# Designing a helical minibinder against a Bifidobacterium DUF4913 protein

The target was a DUF4913 domain-containing protein from Bifidobacterium. Its binding site was a largely helical surface of tryptophans and methionines, bordered by charged residues and loops.

Target sequence: MQDSLAGELADMLDGEETAAESGQEQPKAYFANVWDFVYRWLRHMYKRRVSGNAARWSSTWFDCPEAVSRLTELWRVWEISRRDETTGMAVWWRDYCDPTMDRLMSETGPFADCEVNGRSTDPLPCALPPAGRFRDERTGEAYVIPADDGVI

Starting binder, with 72 residues in three helices: DEEKIRLFEQLLDKFEYSVKVAEKNPEFKEYFKPPIENMMKSLKSLIKSADISEEGKKKFLELYKRAKKVLS

Predicted structure:
Amino acid sequence: MQDSLAGELADMLDGEETAAESGQEQPKAYFANVWDFVYRWLRHMYKRRVSGNAARWSSTWFDCPEAVSRLTELWRVWEISRRDETTGMAVWWRDYCDPTMDRLMSETGPFADCEVNGRSTDPLPCALPPAGRFRDERTGEAYVIPADDGVI
Amino acid sequence: DEEKIRLFEQLLDKFEYSVKVAEKNPEFKEYFKPPIENMMKSLKSLIKSADISEEGKKKFLELYKRAKKVLS
């Protein structure tokens, strides 16, 4: 019976080897572009009180060149780091993601003069971008902006 | 080593939050699946390469089961 923690842990560790050898090549990039990366995943990973003395954030972050630059590099490092199955994700969070997000949301960061509404966010707000602002970098074609994921 | 133990603890916190987010937003599971699976692989690797506490391993195992369920 697999009720013991030691037995369950051993089974879990063996499962990783099997999954790692699925025989399917990973895609070059998972997200279509930096906006896709932020919208579909990153913004869900931070719950902050966006207010004067707390975190600063803008739903139109893509209108800030510094934010676009930093988030684009964060996304590209994520795409590389996800292929390093040993410590890639741990290092990405510690060395890239948290420092980048701390800088962006800092009172001295690029959103210092932006939206301050005093509300806790869950997830961080992310407006739809203007048409044509982002390409689908997986295909090189125009990015199809989500109109409705069936929930939003 | 001590660095790997700290990496595990920090990543485990992110993993726990990620699993909870996925459970709250099942309609987005396909977008959360690669990030969560990547974190699981790194956490497994850290368990294999460092002396992770029994409490940490237990917490990871419980979250691992929840992740497999929500992403299935």

All structures were computed, and every statement about binding rests on a prediction rather than a measurement.

In the starting model, binder helix 1 ran past target M45, M89, A90 and W93. Helix 2 covered target Y30, W41, H44 and R82 and continued along the loop around target E85. The end of helix 2, together with helix 3, held the target's N-terminal segment. Each variant was made from the running best and compared with it.

## The aromatic centre and its rim

The first variant changed K to Y at position 41 and K to A at position 44, both in helix 2, with a neutral predicted effect. The tyrosine gave up a salt bridge to target E85 and lay against target E16 and A20. The alanine lost the packing and backbone hydrogen bond at target M12 and only grazed L13. Either these contacts mattered little or the new packing offset their loss. The starting design remained the running best.

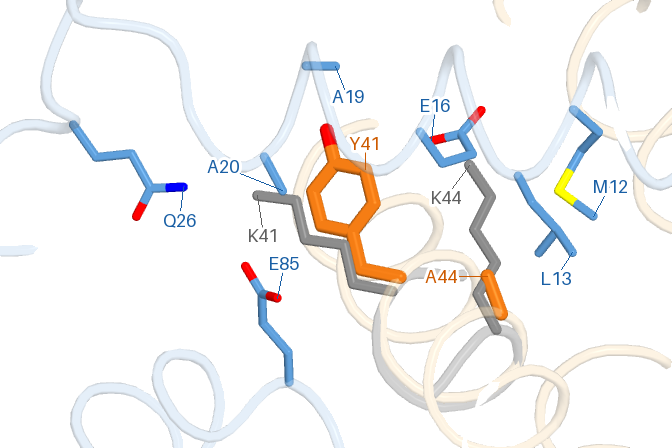
K to Y at position 41 and K to A at position 44 near target M12, L13, E16, A20 and E85, with old side chains gray, new ones orange and target residues blue. Here and below, any dashes link polar atoms that lie close in one sampled model; the text follows the consensus of the predictions, so the two can differ.

Changing P to M at position 35, M to T at 39, F to M at 60 and E to A at 62 had a strongly negative predicted effect. Binder P35 had rested on target W41 and W78, M39 on target M89 and W93, and F60 on target M12, while E62 had no stable partner. The variant could not be placed reliably on the target. Disruption of the hydrophobic centre was a plausible cause, although no edit was isolated.

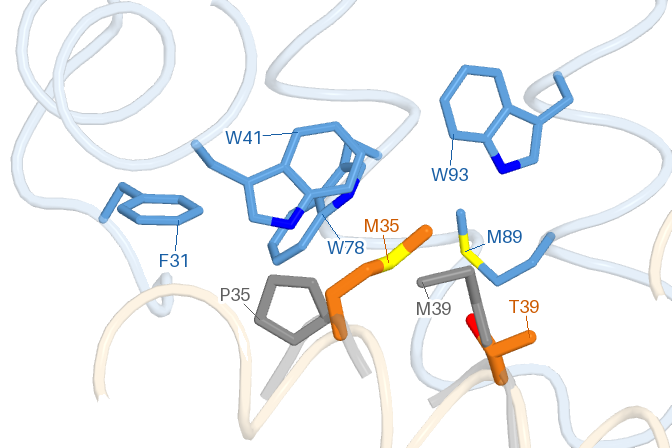
P to M at position 35 and M to T at position 39, beside target W41, W78, M89 and W93.

For L to V at position 11, in helix 1, the predicted effect was negative. Leucine had reached target M89 and A90, whereas valine reached only A90. Binder M39 also lost target M89, though binder L46 gained target T87. The shorter, β-branched side chain probably filled this hydrophobic patch less well.

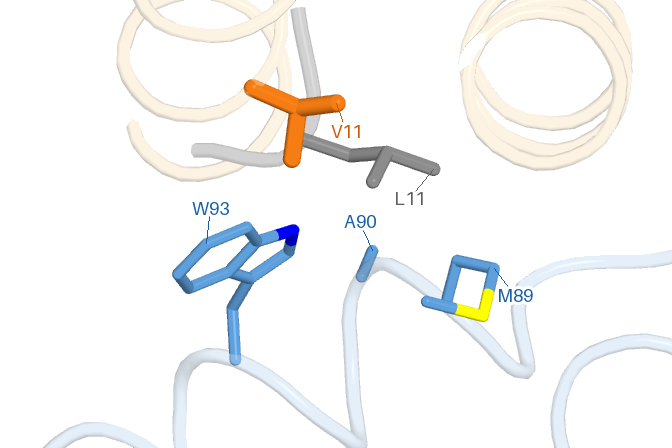
L to V at position 11, with target M89, A90 and W93.

The next variant combined F to R at position 32, P to F at 34, N to E at 38 and I to P at 47, and its predicted effect was strongly negative. The original residues had touched, respectively, target W41 and H44, Y30, R82 and M89, and L13. No dependable arrangement of the complex emerged. A charge among aromatic rings or a new proline within helix 2 could each have been disruptive, but their effects could not be separated.

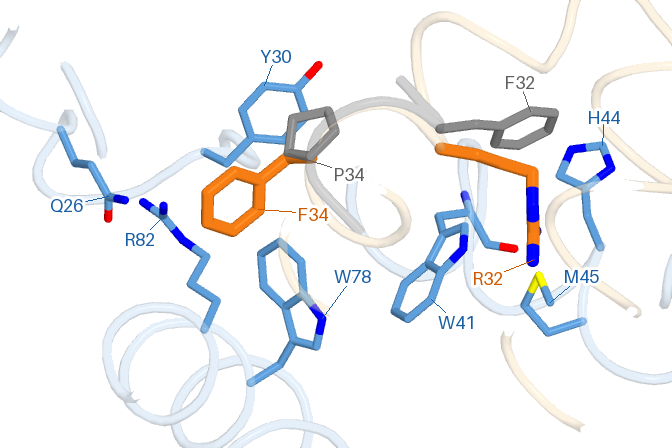
F to R at position 32 and P to F at position 34, laid onto the earlier design's pose near target Y30, W41 and H44.

E to M at position 30, N to M at 38, S to Y at 42 and L to D at 61 together also gave a strongly negative predicted effect, leaving the binder's position uncertain. Binder E30 had hydrogen-bonded to the backbone of target Y30, N38 had met target R82 and M89, and L61 had lain on the N-terminal segment. The small S42 had just brushed the target's E85 loop, where a tyrosine may have lacked room.

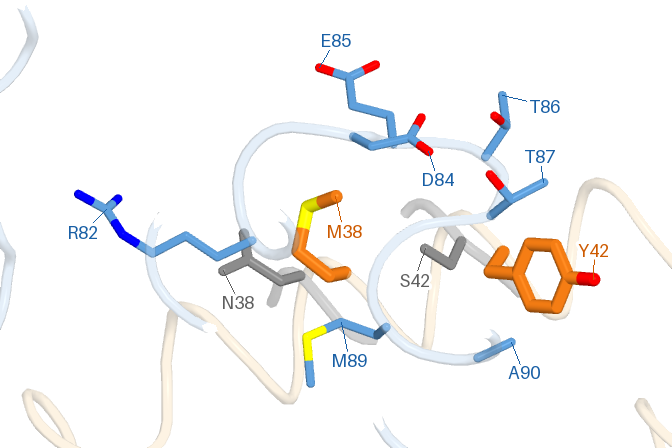
S to Y at position 42 and N to M at position 38, with target R82, D84, E85, T86 and M89.

On its own, K to R at position 44 was predicted to be neutral. Arginine kept the packing on target M12 and L13, extended it to E16 and E17, and hydrogen-bonded to the backbone of L13 and E16 in place of M12. Wider contact with this segment brought no evident benefit, and the edit was not kept.

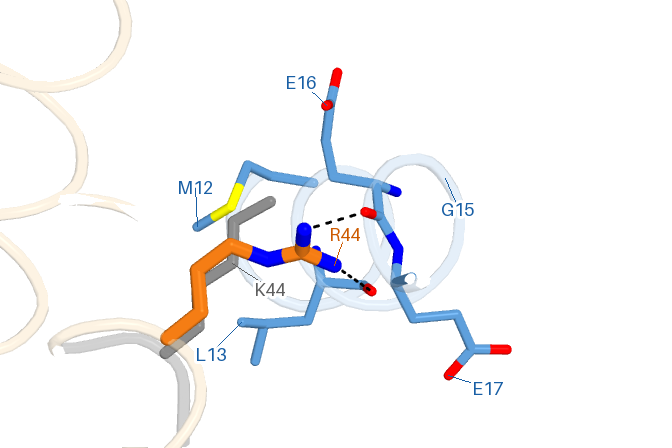
K to R at position 44, alongside target M12, L13, E16 and E17.

A variant with F to T at position 32, N to W at 38, K to I at 57 and Y to M at 64 had a negative predicted effect. Threonine lost the phenylalanine's hold on target W41 and H44. Tryptophan added target Y30 and W78 to the partners of position 38, and the helix 3 replacements stayed on target L9 and M12. Losing the ring at 32 may have outweighed the added packing, though the other edits could have contributed.

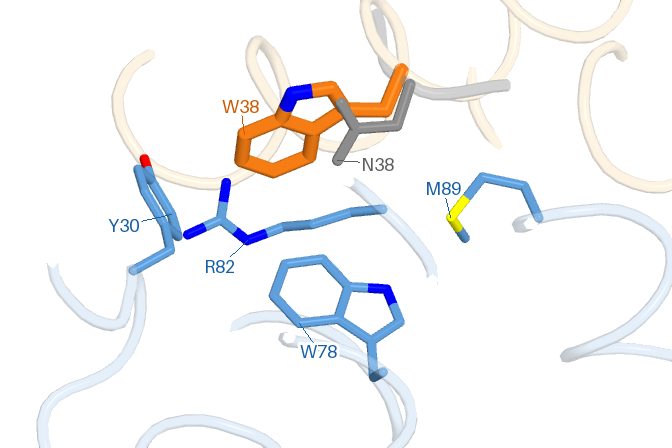
N to W at position 38, among target Y30, W78, R82 and M89.

The single edit Y to V at position 17 produced a strongly negative predicted effect. This helix 1 tyrosine had lain against target M45, and with valine the model found no reliable placement for the binder. A large ring was probably needed to reach the methionine, and valine's weaker preference for helices may have added to the cost.

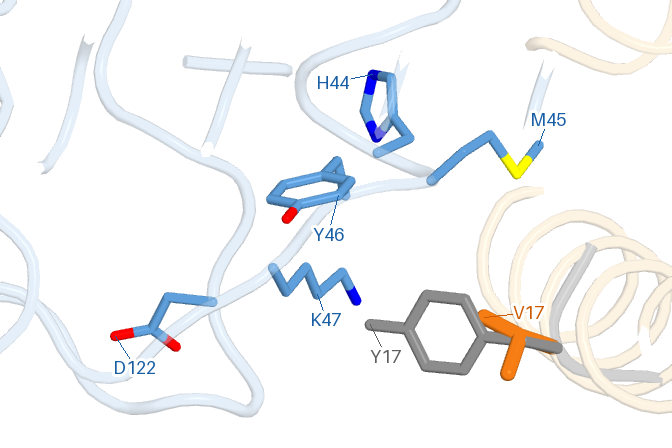
Y to V at position 17, facing target H44, M45, Y46 and K47.

When P was changed to V at position 34, the predicted effect was strongly positive. Valine sat on target Y30, as proline had. Elsewhere, binder K44 gained a salt bridge to target E17 and binder L61 reached target M12. These contacts hardly explained so large a gain. Valine restores a backbone amide hydrogen, so removing the first of two consecutive prolines may have steadied helix 2. This variant became the running best.

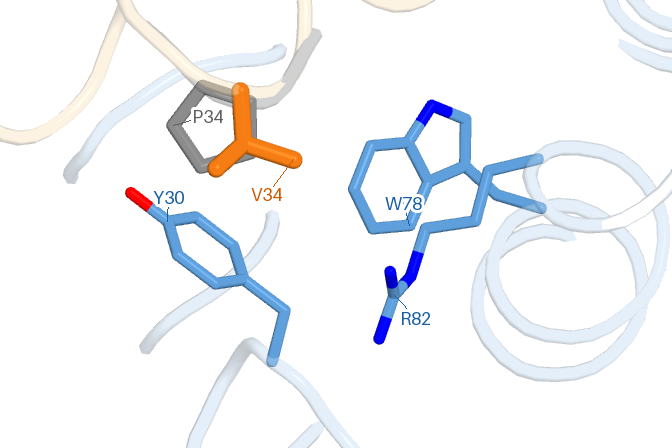
P to V at position 34, with target Y30, W78 and R82.

## The charged borders of the site

With V34 carried forward, K to L at position 14 and K to H at position 41 had a strongly negative predicted effect. Binder K14 had lain along target W93 while pairing with D98, and binder K41 had paired with target E85. The new complex was too uncertain to interpret. Because tyrosine had earlier been tolerated at 41, the loss of K14 was the likelier cause: leucine can mimic lysine's aliphatic stem but not its charge.

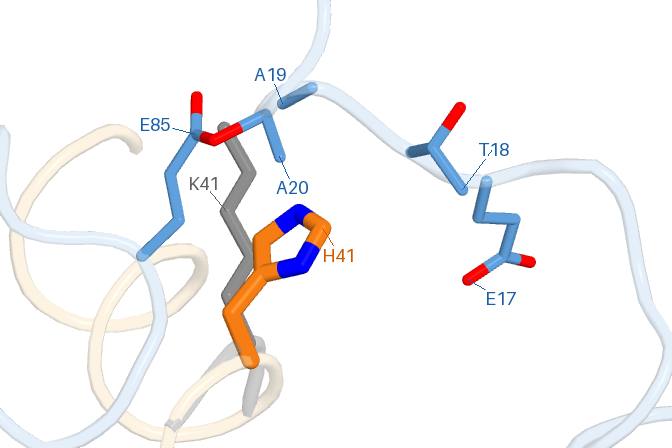
K to H at position 41, near target E17, A19 and E85.

Exchanging K for R at both positions 33 and 57 was neutral in the prediction, and neither edit was retained. Position 33 had no lasting target contact with either residue, and position 57 stayed against target L9. Both edits preserved the positive charge and long side chain, consistent with the unchanged result.

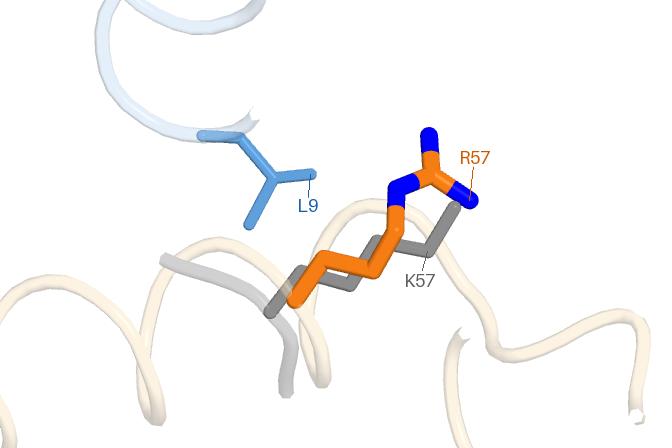
K to R at position 57, next to target L9.

For E to D at position 30, S to K at 42, K to S at 44 and Y to E at 64, the predicted effect was strongly negative, with no trustworthy binding geometry. In the running best, binder E30 and S42 had hydrogen-bonded to the backbone of target Y30 and M89, respectively, while binder K44 and Y64 had engaged target M12 and E17. Lysine at 42 may have crowded the loop, as suspected for tyrosine, but neither was tested alone.

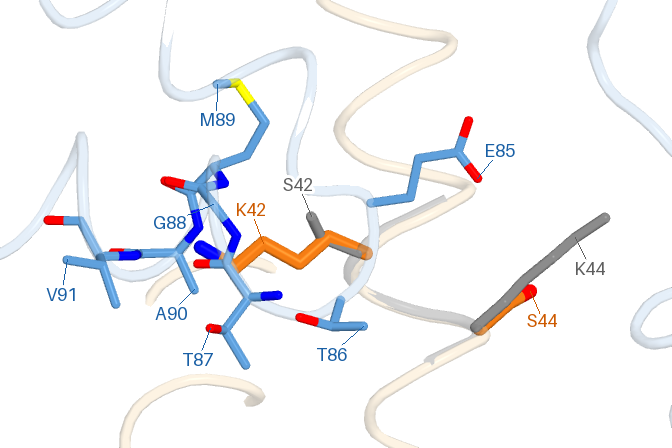
K to S at position 44 and S to K at position 42, laid onto the earlier design's pose, with target residues E85 to V91.

Another variant carried L to I at position 11, F to M at 28, K to R at 44 and I to A at 47. Its predicted effect was strongly negative. Isoleucine traded target M89 for W93, and the neighbouring binder L7 lost target A90. Methionine still touched target H44 and arginine still paired with target E17, but alanine scarcely reached target L13. The result fitted a cost of β-branching at 11, as with valine, without establishing it.

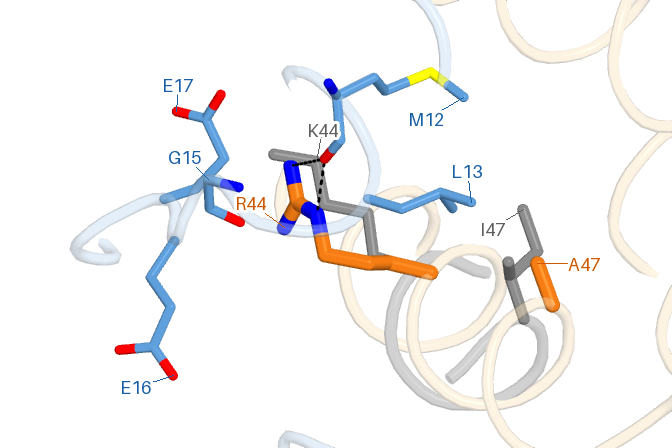
K to R at position 44 and I to A at position 47, with target M12, L13, G15 and E17.

Pairing P to I at position 35 with K to S at position 44 gave a strongly negative predicted effect and no well-defined complex. Proline had nestled among target Y30, W41 and W78, and lysine had engaged the N-terminal segment. Since position 44 had accepted alanine and arginine, suspicion fell mainly on 35, where the compact proline ring may suit the aromatic pocket better than isoleucine or methionine.

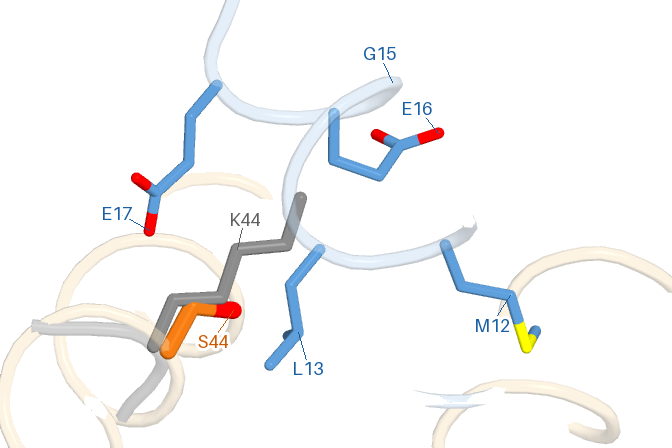
K to S at position 44, beside target M12, L13, G15 and E17.

The predicted effect of K to R at positions 41 and 48 was neutral. Binder R41 preserved the salt bridge to target E85, and R48 kept a hydrogen bond to the backbone of target L13 while losing the packing there. Either basic residue apparently served, and the running best was unchanged.

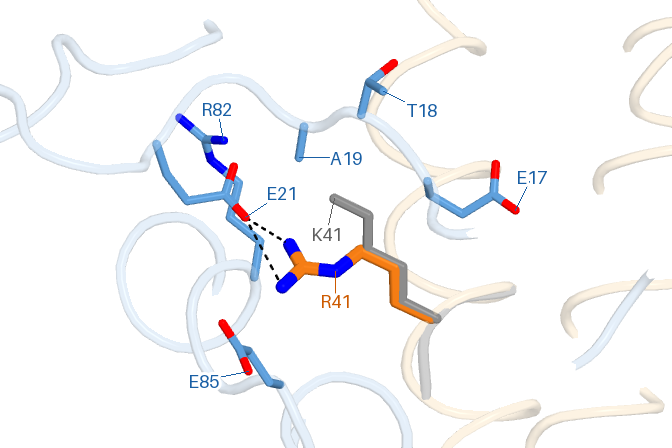
K to R at position 41, with target E17, A19 and E85.

## The H44 patch, the E85 loop and the N-terminal segment

V to Y at position 21 and S to N at position 42 together had a positive predicted effect. Valine in helix 1 had only skimmed target H44, whereas tyrosine lay against it and formed a hydrogen bond. Serine had bonded only to the backbone of target M89, while asparagine also reached that of D84, E85, G88 and A90. An amide both donates and accepts hydrogen bonds, which plausibly suited this stretch of backbone. The gain could not be divided between the edits, and both entered the running best.

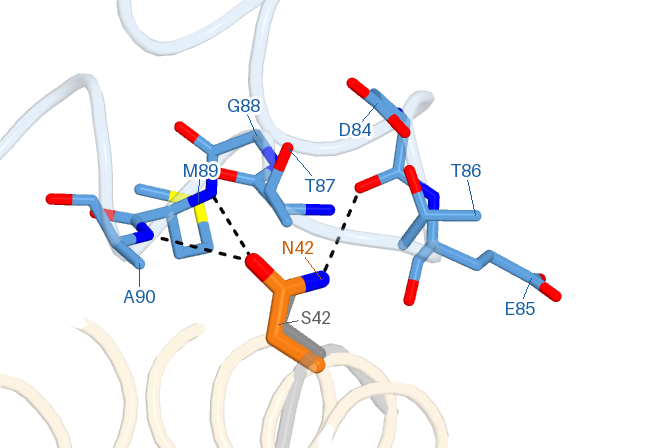
S to N at position 42, with target residues D84 to A90.

Changing L to E at position 61, in helix 3, had a neutral predicted effect. Leucine had contacted target L5, E8, L9 and M12. Glutamate kept only the packing on L5 and sat near the like charge of E8. Tolerance of such unfavourable chemistry suggested that this part of the interface contributed little. The variant was not adopted.

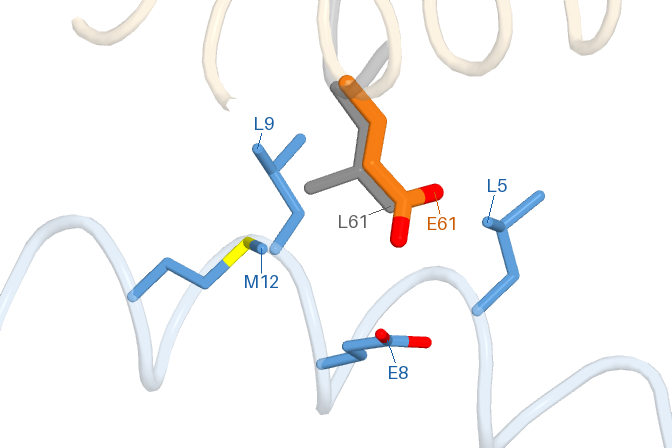
L to E at position 61, facing target L5, E8, L9 and M12.

With F to Y at position 32, the predicted effect was negative. Phenylalanine had fitted against target W41, H44 and M45, but tyrosine left that pocket and merely grazed target Y30. Binder Y17 and Y21 lost their hydrogen bonds to target H44, and binder F28 lost its packing there. The pocket seemingly could not accommodate the added hydroxyl, in keeping with the poorer variants that contained arginine or threonine here.

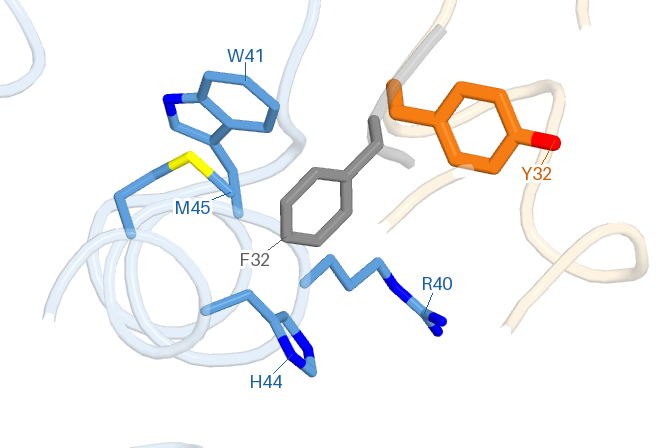
F to Y at position 32, with target R40, W41, H44 and M45.

The combination of Y to F at position 17, N to D at 38, L to E at 61 and Y to Q at 64 had a positive predicted effect and became the running best. Phenylalanine lost the hydrogen bond to the backbone of target H44 but stayed on M45 and K47, suggesting that the ring mattered more than the hydroxyl. Aspartate kept its contacts with target R82 and M89 and added a salt bridge to R82. Binder E61 and Q64 had no stable partners, and binder K44 released target M12 and L13. The salt bridge was a plausible but unisolated source of the gain. The longer glutamate at 38 had appeared in a much poorer variant, alongside other potentially disruptive edits.

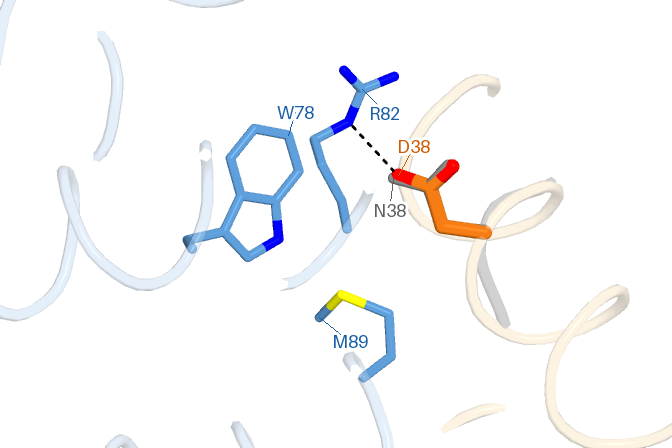
N to D at position 38, with target W78, R82 and M89.

## The interface as a whole

That variant was the best overall, with a confidently modelled interface and a strongly positive predicted effect relative to the start. It carried the new binder residues F17, Y21, V34, D38, N42, E61 and Q64.

Final sequence: DEEKIRLFEQLLDKFEFSVKYAEKNPEFKEYFKVPIEDMMKNLKSLIKSADISEEGKKKFEELQKRAKKVLS

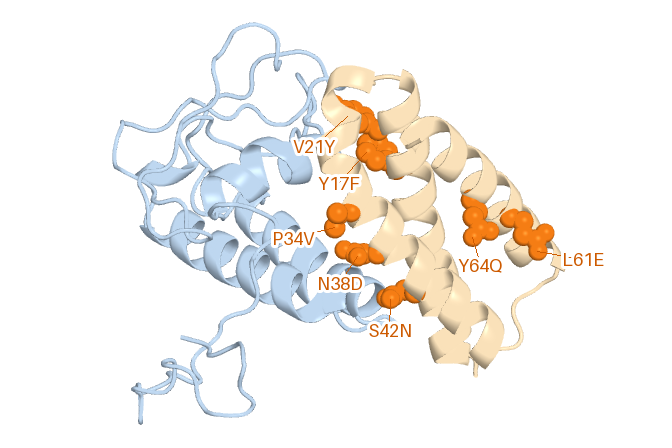
The whole final complex, with the target pale blue, the binder pale orange and side chains that differ from the start as orange spheres.

The predictions favored an interface carried by helices 1 and 2. Around target W41, H44 and M45, they preferred aromatic binder residues: phenylalanine at 32, phenylalanine or tyrosine at 17 and, in the best design, Y21 and F28. Valine was clearly preferred to proline at 34, against target Y30, whereas both variants that replaced proline at 35 fared much worse. Near target A90 and W93, the favored designs kept leucine at 11 and methionine at 39.

At the polar rim, the predictions favored lysine at 14 opposite target D98, aspartate at 38 opposite target R82, and asparagine at 42 against the backbone of the E85 loop, although these preferences came from combined edits. They argued against β-branched residues at 11 and 17, polar groups at 32 and, less certainly, long or bulky side chains at 42. Contacts with the target's N-terminal segment appeared dispensable, since the design with the best predicted binding kept none of them.